Researcher: The target is the ATP-dependent Clp protease adaptor ClpS: MLKRVLATTLPDTDVEALQRALNERLPRYAVILYNDDYHAMDYVVEALVKSVPDLIVEEAVGIMFEAHNTGSAVVIVCLLEQAELYRDRIQSYGLGAGIKKE

The starting antibody Fv, numbered sequentially along each chain, is: VH: QVQLVQSGAEVKKPGASVKVSCKASGYTPTSYFIEWVRQAPRQGLEWMGEIYLETPYVRLNQKFKDRVTMTRDTSTSTVYMELSSLRSEDTAVYYCARAELGVGMNYWGQGTLVTVSS VL: DIVMTQTPLSLSVTPGQPASISCRSSQSLLLKGETNPLYWYLHKPGQPPQLLIYEASNRYSGVPDRFSGSGSGTDFTLKISRVEAEDVGVYYCMQFEATPVTFGGGTKVEIK

Computed backbone of the complex, before any changes:
């Protein structure tokens, strides 16, 4: 709604700057991996890397070990829609995942 | 260029322990798991567990968890599997294998024959 | 444990003829069609096992194109289009999804 109103009354560059400012104020969500003792370690690491394109293998291994040691681990922090996508992808591998508002 | 070289054959009595080593060369220890698999005479392959070399984190087949210890020495790129309270049923060839993400166990050691006899 | 059931137990093949080996898992290995943690190995006498097929259908480096893997979910197949003398050995499927990691019982392939 705000985007449509601004686009009709302001130059395109002003609309883009305002959209960036609004996006910077949006709440962030942590994607959480919960401990899993059922799946092989290679499977968990592959699931994380395939679910979250920005993760590399070493980061995924660290996330898995933290979840094992403490019960859960933060996978990534991002906007709500992306966090929901990543949570759903991780859950599609049969792993426990959730999101929490930062 | 990845090679896994295992320690030599062993003959043990029931009740003893055996410790098999697996030395990796051409291996950087940051992204790979070492798996232990055995094969008893005229039987199939049986997974024993896995270890990550950089951090001593393991998962064990629960069948063996009271009798198997997996350890590592990062300075020599070597992992160890120790099986205690040996029985005649533990007579087998013991393999280590490197598992790569998405590929599976693609590099195998030559195997270590462990014979448990009176 | 995920039980892997192979059929047949053994297979005697005339050289140059095809062979087909079935592997069934007690649980689906495919979640939403994205992952097939199913692997095929050949164990030749006097050698360690060697990887043939990874993730159900991908031929490992250096494996001849007469080997192919297919299947998803619970039913998987390894095919050899023309069996050669060097293909003799015991073939194993393996699931790498859950602990314990489990292998099929093996299929012995022999030349007639």
């Amino acid at each position: 709604m705000l985007k449509r109103v601004l686009a009709t009354t302001l130059p395109d560059t002003d609309v883009e700057a305002l959209q960036r400012a609004l996006n910077e104020r949006l709440p962030r969500y942590a994607v959480i991996l919960y401990n899993d003792d059922y799946h092989a370690m290679d499977y968990v690491v592959e699931a994380l890397v395939k679910s979250v394109p920005d993760l590399i293998v070493e980061e995924a291994v660290g996330i898995m070990f933290e979840a094992h040691n403490t019960g859960s681990a933060v996978v990534i922090v991002c906007l709500l829609e992306q966090a929901e996508l990543y949570r759903d992808r991780i859950q599609s591998y049969g792993l426990g995942a959730g999101i929490k508002k930062e | 260029q990845v090679q896994l070289v295992q320690s030599g054959a062993e003959v043990k009595k029931p009740g003893a322990s055996v410790k098999v080593s697996c030395k990796a060369s051409g291996y950087t220890p940051t992204s790979y798991f070492i798996e232990w698999v055995r094969q008893a005479p005229r039987q199939g392959l049986e997974w024993m567990g896995e270890i990550y070399l950089e951090t001593p984190y393991v998962r064990l087949n629960q069948k063996f968890k009271d009798r198997v210890t997996m350890t590592r020495d990062t300075s020599t790129s070597t992992v160890y599997m120790e099986l205690s309270s040996l029985r005649s049923e533990d007579t087998a060839v013991y393999y280590c294998a490197r598992a790569e993400l998405g590929v599976g166990m693609n590099y195998w050691g030559q195997g270590t024959l462990v014979t448990v006899s009176s | 444990d995920i039980v892997m059931t192979q059929t047949p137990l053994s297979l005697s093949v005339t050289p140059g003829q095809p062979a087909s080996i079935s592997c069934r898992s007690s649980q689906s290995l495919l979640l939403k069609g994205e992952t097939n943690p199913l692997y095929w190995y050949l164990h030749k006498p006097g050698q360690p096992p060697q990887l043939l097929i990874y993730e159900a259908s991908n031929r490992y480096s250096g494996v001849p194109d007469r080997f192919s893997g297919s299947g998803s979910g619970t039913d998987f197949t390894l095919k050899i289009s023309r069996v050669e003398a060097e293909d003799v050995g015991v073939y194993y499927c393996m699931q790498f999804e859950a602990t314990p990691v489990t292998f099929g019982g093996g299929t012995k392939v022999e030349i007639k």

Modeller: All structures and outcomes here are computed predictions, plausible but unverified by measurement.

Researcher: Light glutamate 97 lies against target Tyr43 and shares a backbone hydrogen bond with Ala40. Does changing it to serine leave binding unchanged?

Modeller: No, predicted binding drops sharply, so glutamate stays. The mutant has no reliable pose, leaving no contacts to explain the loss.

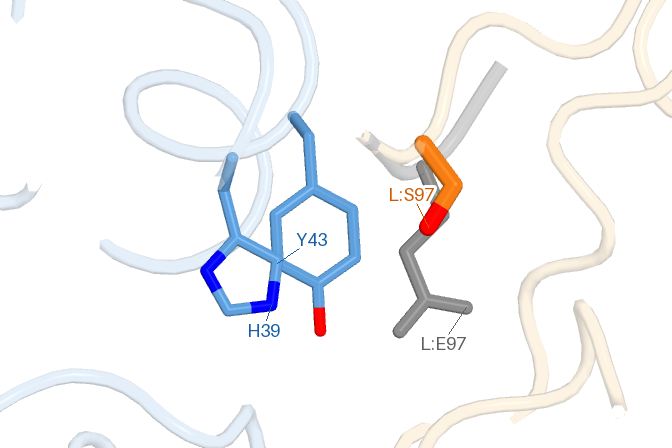
Light glutamate 97 to serine near target His39 and Tyr43, with the old side chain gray, the new orange and the target blue. Each close-up shows one of several predicted models, with close polar atoms joined by dashes; the text goes by what most predictions agree on, which may be fewer bonds.

Researcher: Light proline 37 also touches target Tyr43. Is binding diminished with tyrosine there?

Modeller: No, it is predicted to be greatly enhanced, and the replacement is kept. Tyrosine contacts target Asp42 and Tyr43 and hydrogen-bonds to Glu46, so both ring and hydroxyl probably help. The pose also shifts, which may contribute.

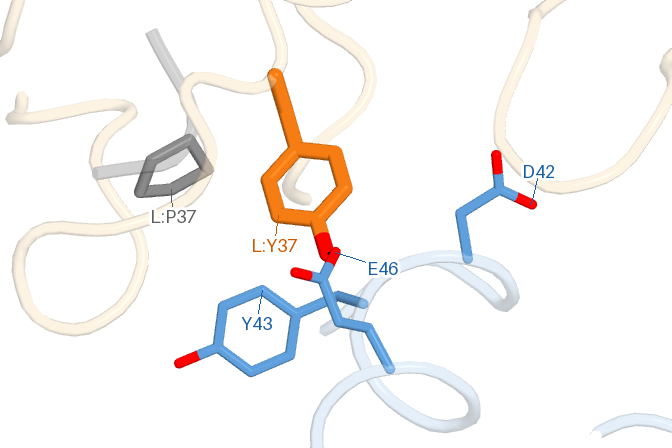
Light proline 37 to tyrosine, with target Asp42, Tyr43 and Glu46.

Researcher: Heavy alanine 99 makes no consistent target contact. How does a lysine mutant rank against the best design so far?

Modeller: About level in the predictions, so alanine remains. Lysine forms a salt bridge with target Asp42, perhaps only repaying the cost of stripping water from both charges.

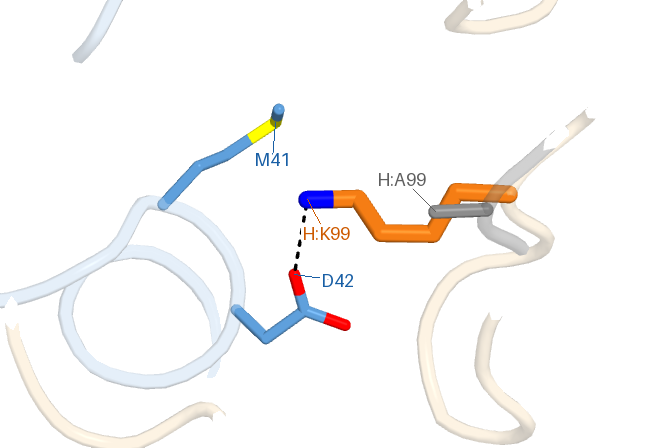
Heavy alanine 99 to lysine, with target Met41 and Asp42.

Researcher: Heavy Phe33 rests on target Met41 and Phe65. True or false: phenylalanine 33 to aspartate costs binding.

Modeller: True, the predicted loss is large. Aspartate still reaches Met41 but loses Phe65 and sits near target Asp42, probably trading hydrophobic contact for repulsion.

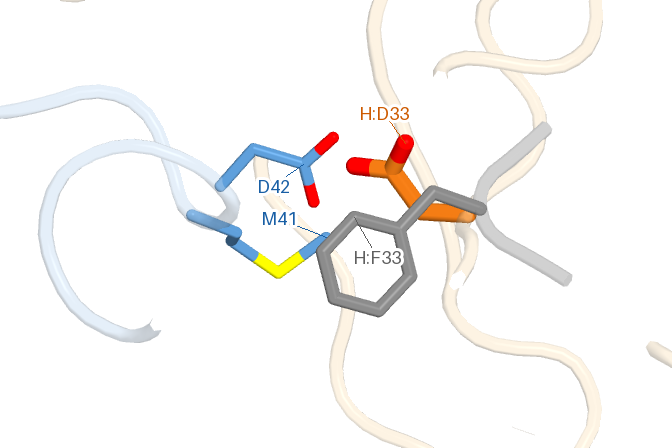
Heavy phenylalanine 33 to aspartate, with target Met41 and Asp42 and the old binder overlaid on the new pose.

Researcher: Heavy Tyr57 contacts target Met64, Phe65 and His68. What does tyrosine 57 to valine do to the complex?

Modeller: It is expected to weaken it. The pose shifts, and valine touches target Met41 and Phe65, apparently unable to span the helix as the ring does.

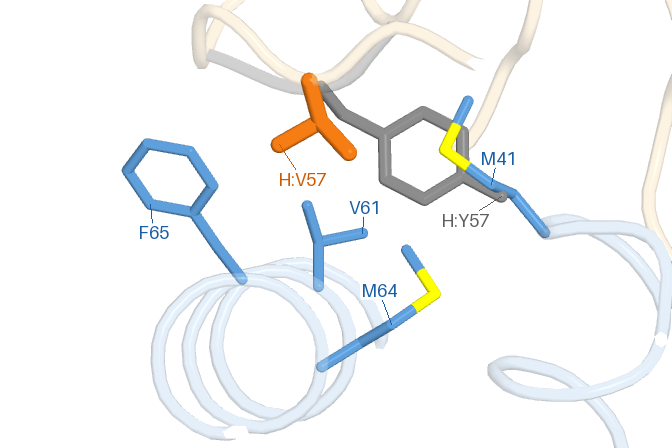
Heavy tyrosine 57 to valine, with target Met41, Val61, Met64 and Phe65 and the old binder overlaid on the new pose.

Researcher: Light Glu97 still meets target Ala40 and Tyr43. Does glutamate 97 to phenylalanine leave binding unchanged?

Modeller: No, predicted binding rises, and this becomes the best design so far. The backbone bond persists while the ring covers target Tyr38, His39 and Tyr43, an aromatic cluster that likely welcomes another ring.

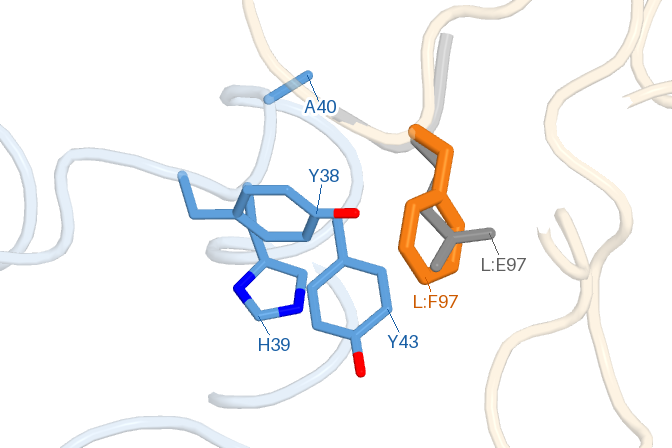
Light glutamate 97 to phenylalanine, with target Tyr38, His39, Ala40 and Tyr43.

Researcher: Heavy glutamate 35 only grazes target Met41. Is binding diminished by changing it to phenylalanine?

Modeller: No, modelled binding is about the same, and glutamate stays. The ring settles against Met41, but that added contact brings no evident benefit.

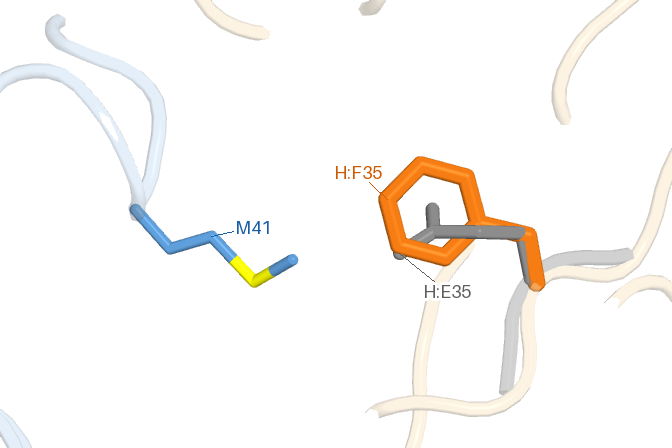
Heavy glutamate 35 to phenylalanine, with target Met41.

Researcher: Light Phe97 covers target Tyr38, His39 and Tyr43. Where does phenylalanine 97 to isoleucine rank?

Modeller: Far below the best design so far in predicted binding. Isoleucine keeps the bond to target Ala40 but touches only Tyr43 of the three, suggesting that hydrophobicity cannot substitute for a broad, flat ring.

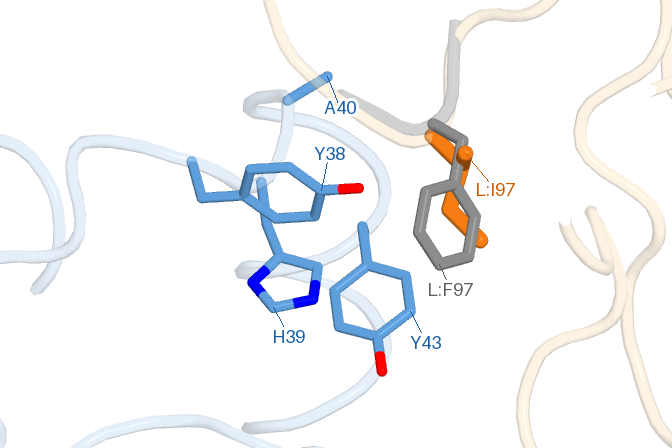
Light phenylalanine 97 to isoleucine, with target Tyr38, His39, Ala40 and Tyr43.

Researcher: The backbone of heavy Pro56 hydrogen-bonds to target Asn69. True or false: proline 56 to aspartate costs binding.

Modeller: True, a loss is predicted. Aspartate scarcely reaches Asn69, so proline's rigidity may hold the loop in position for that bond.

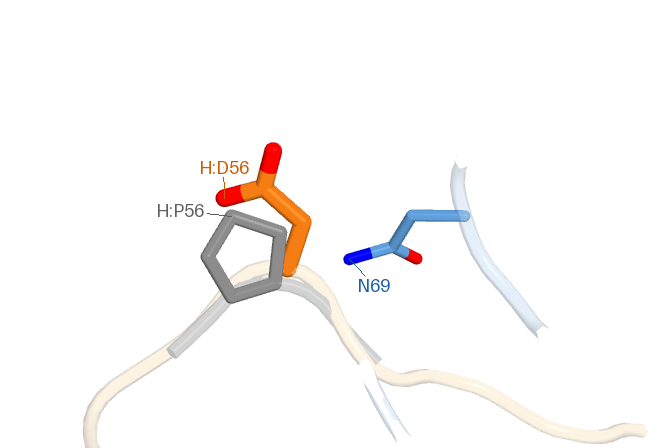
Heavy proline 56 to aspartate, with target Asn69.

Researcher: Heavy Tyr57 now lies against target Phe65 and His68. What does tyrosine 57 to methionine do to the complex?

Modeller: It greatly weakens the modelled complex. Methionine touches target Met41, Met64, Phe65 and His68, but heavy Phe33 and Tyr52 lose Phe65, and heavy Pro56 loses its hydrogen bond. The ring probably helps position its neighbours.

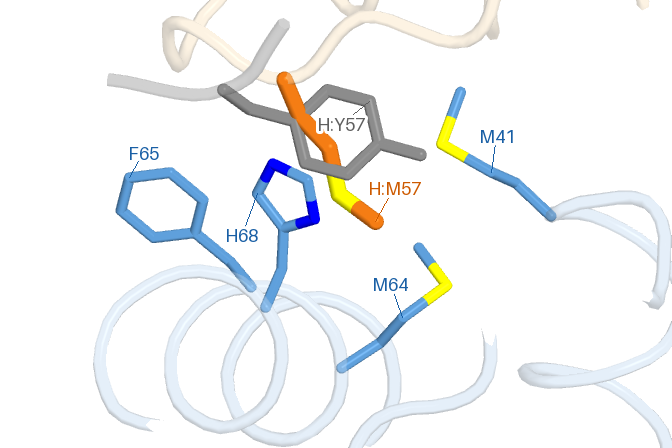
Heavy tyrosine 57 to methionine, with target Met41, Met64, Phe65 and His68.

Researcher: Light Thr99 hydrogen-bonds to the target backbone at Asp37 and Tyr38. Does threonine 99 to leucine leave binding unchanged?

Modeller: Yes, essentially, by prediction, and threonine stays. Leucine retains only the backbone-to-backbone bond with Tyr38, but new contact with target Ala40 may compensate.

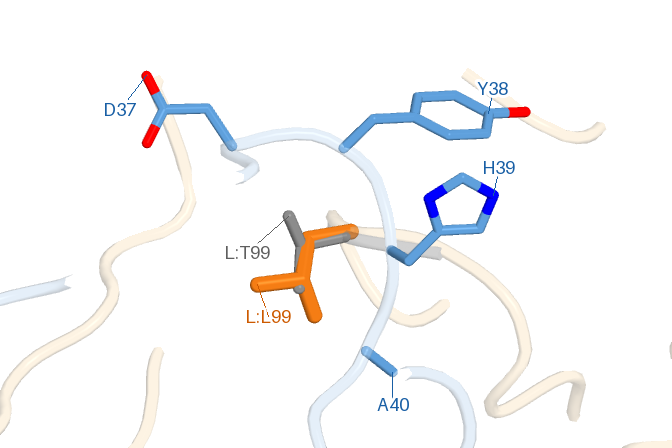
Light threonine 99 to leucine, with target Asp37, Tyr38, His39 and Ala40.

Researcher: Heavy Thr55 touches target Phe65, and heavy Tyr57 touches Phe65 and His68. Is binding diminished by threonine 55 to tyrosine together with tyrosine 57 to phenylalanine?

Modeller: No, computed binding is similar, and neither is carried forward. Both rings meet Phe65, and heavy Phe57 also contacts target Met41 and His68. The hydroxyl at 57 may be dispensable, though the replacements could offset each other.

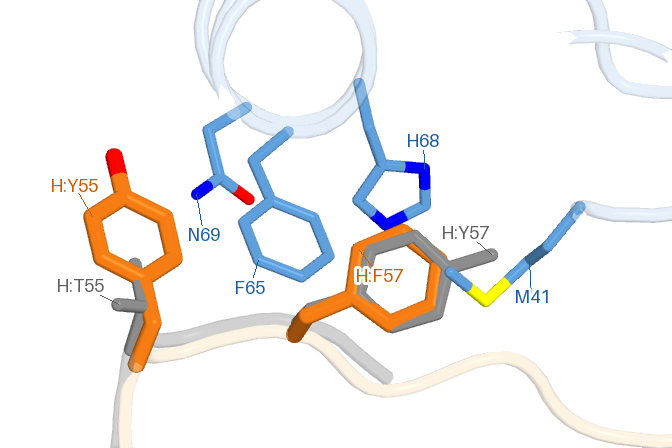
Heavy threonine 55 to tyrosine and tyrosine 57 to phenylalanine, with target Met41, Phe65, His68 and Asn69.

Researcher: Light Tyr37 sits against target Asp42 and Tyr43 and bonds to Glu46. How does tyrosine 37 to arginine rank?

Modeller: The prediction puts it far below the best design so far. Arginine forms salt bridges with both acids but gives up Tyr43, and heavy Phe33 and Tyr52 lose target Phe65. Charge pairing apparently cannot replace the ring's fit.

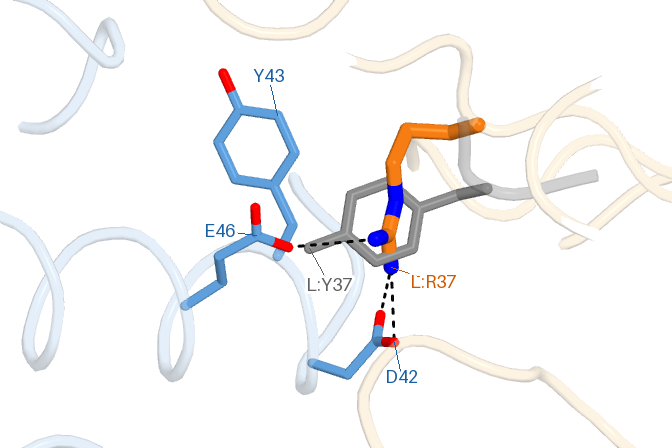
Light tyrosine 37 to arginine, with target Asp42, Tyr43 and Glu46.

Researcher: Heavy Ser31 has no lasting target contact, while light Glu34 forms a salt bridge with target Lys50. True or false: heavy serine 31 to isoleucine plus light glutamate 34 to glycine costs binding.

Modeller: False, a gain is predicted, and both are kept. Isoleucine meets target Val61. Glycine only brushes target Glu46 and Lys50, while light Leu31 gains Ala47 and Lys50, and the light Thr35 backbone bonds to Glu46. Added hydrophobic contact or a closer-fitting light loop could be responsible, but neither replacement can be credited alone.

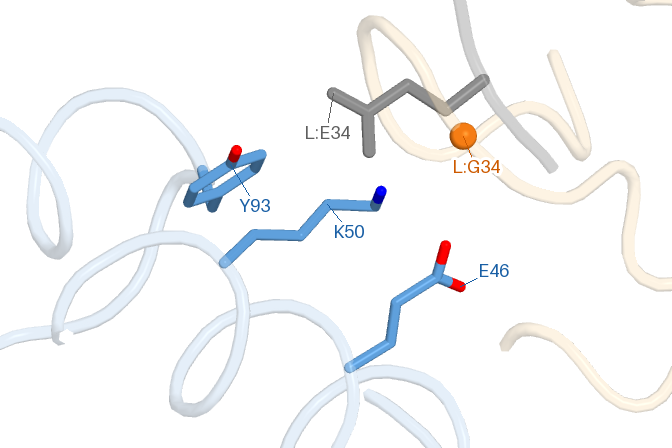
Light glutamate 34 to glycine, with target Glu46, Lys50 and Tyr93.

Researcher: Heavy Val58 hydrogen-bonds through its backbone to target His68. What does valine 58 to leucine do to the complex?

Modeller: Nothing notable is predicted, so valine stays. Leucine makes the same bond, and the side chain probably matters little to it.

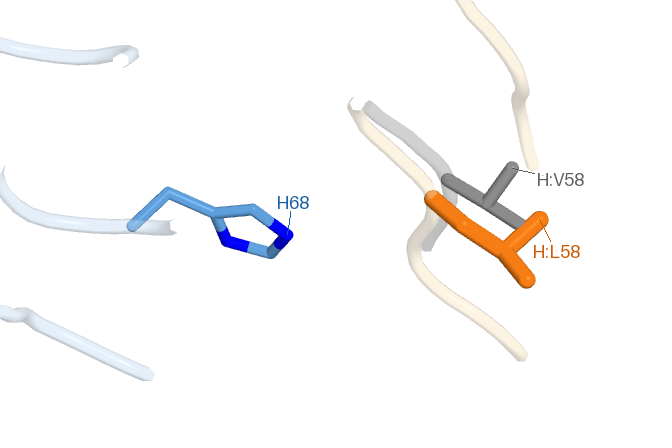
Heavy valine 58 to leucine, with target His68.

Researcher: Heavy Tyr57 contacts target Met64, Phe65 and His68, and light Thr35 hydrogen-bonds to target Glu46. Does heavy tyrosine 57 to glycine with light threonine 35 to isoleucine leave binding unchanged?

Modeller: No, predicted binding falls steeply. Glycine hardly reaches Phe65, and isoleucine touches Glu46 without the hydrogen bonds. Either loss, or both, could be responsible.

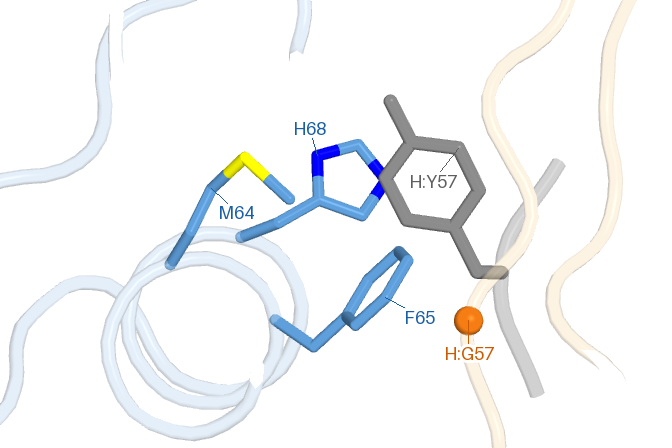
Heavy tyrosine 57 to glycine, with target Met64, Phe65 and His68.

Researcher: Which design is best overall?

Modeller: The one combining light Tyr37, Phe97 and Gly34 with heavy Ile31. It is predicted to bind far better than the start, with a confidently modelled interface: VH: QVQLVQSGAEVKKPGASVKVSCKASGYTPTIYFIEWVRQAPRQGLEWMGEIYLETPYVRLNQKFKDRVTMTRDTSTSTVYMELSSLRSEDTAVYYCARAELGVGMNYWGQGTLVTVSS VL: DIVMTQTPLSLSVTPGQPASISCRSSQSLLLKGGTNYLYWYLHKPGQPPQLLIYEASNRYSGVPDRFSGSGSGTDFTLKISRVEAEDVGVYYCMQFFATPVTFGGGTKVEIK

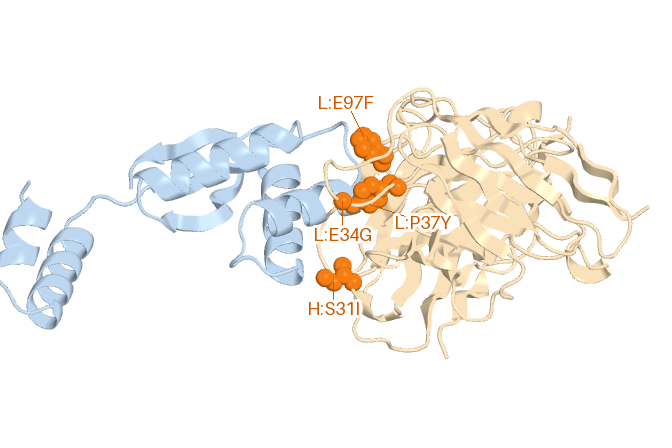
The final complex, with the target pale blue, the binder pale orange and side chains that differ from the start as orange spheres.

Researcher: What does this target want from a binder?

Modeller: The predictions favor aromatic rings on three patches. Light Phe97 suits target Tyr38, His39 and Tyr43. Light Tyr37 lies on target Asp42 and Tyr43 while bonding to Glu46. Heavy Phe33 and Tyr57 cover target Met41, Met64, Phe65 and His68. Around these, they favor proline at heavy 56 and, as a pair, isoleucine at heavy 31 with glycine at light 34.

They argue against exchanging those rings for small or aliphatic side chains, putting an acid at heavy 33 beside target Asp42, or sacrificing light Tyr37 for salt bridges. An extra contact alone does not reliably improve predicted binding.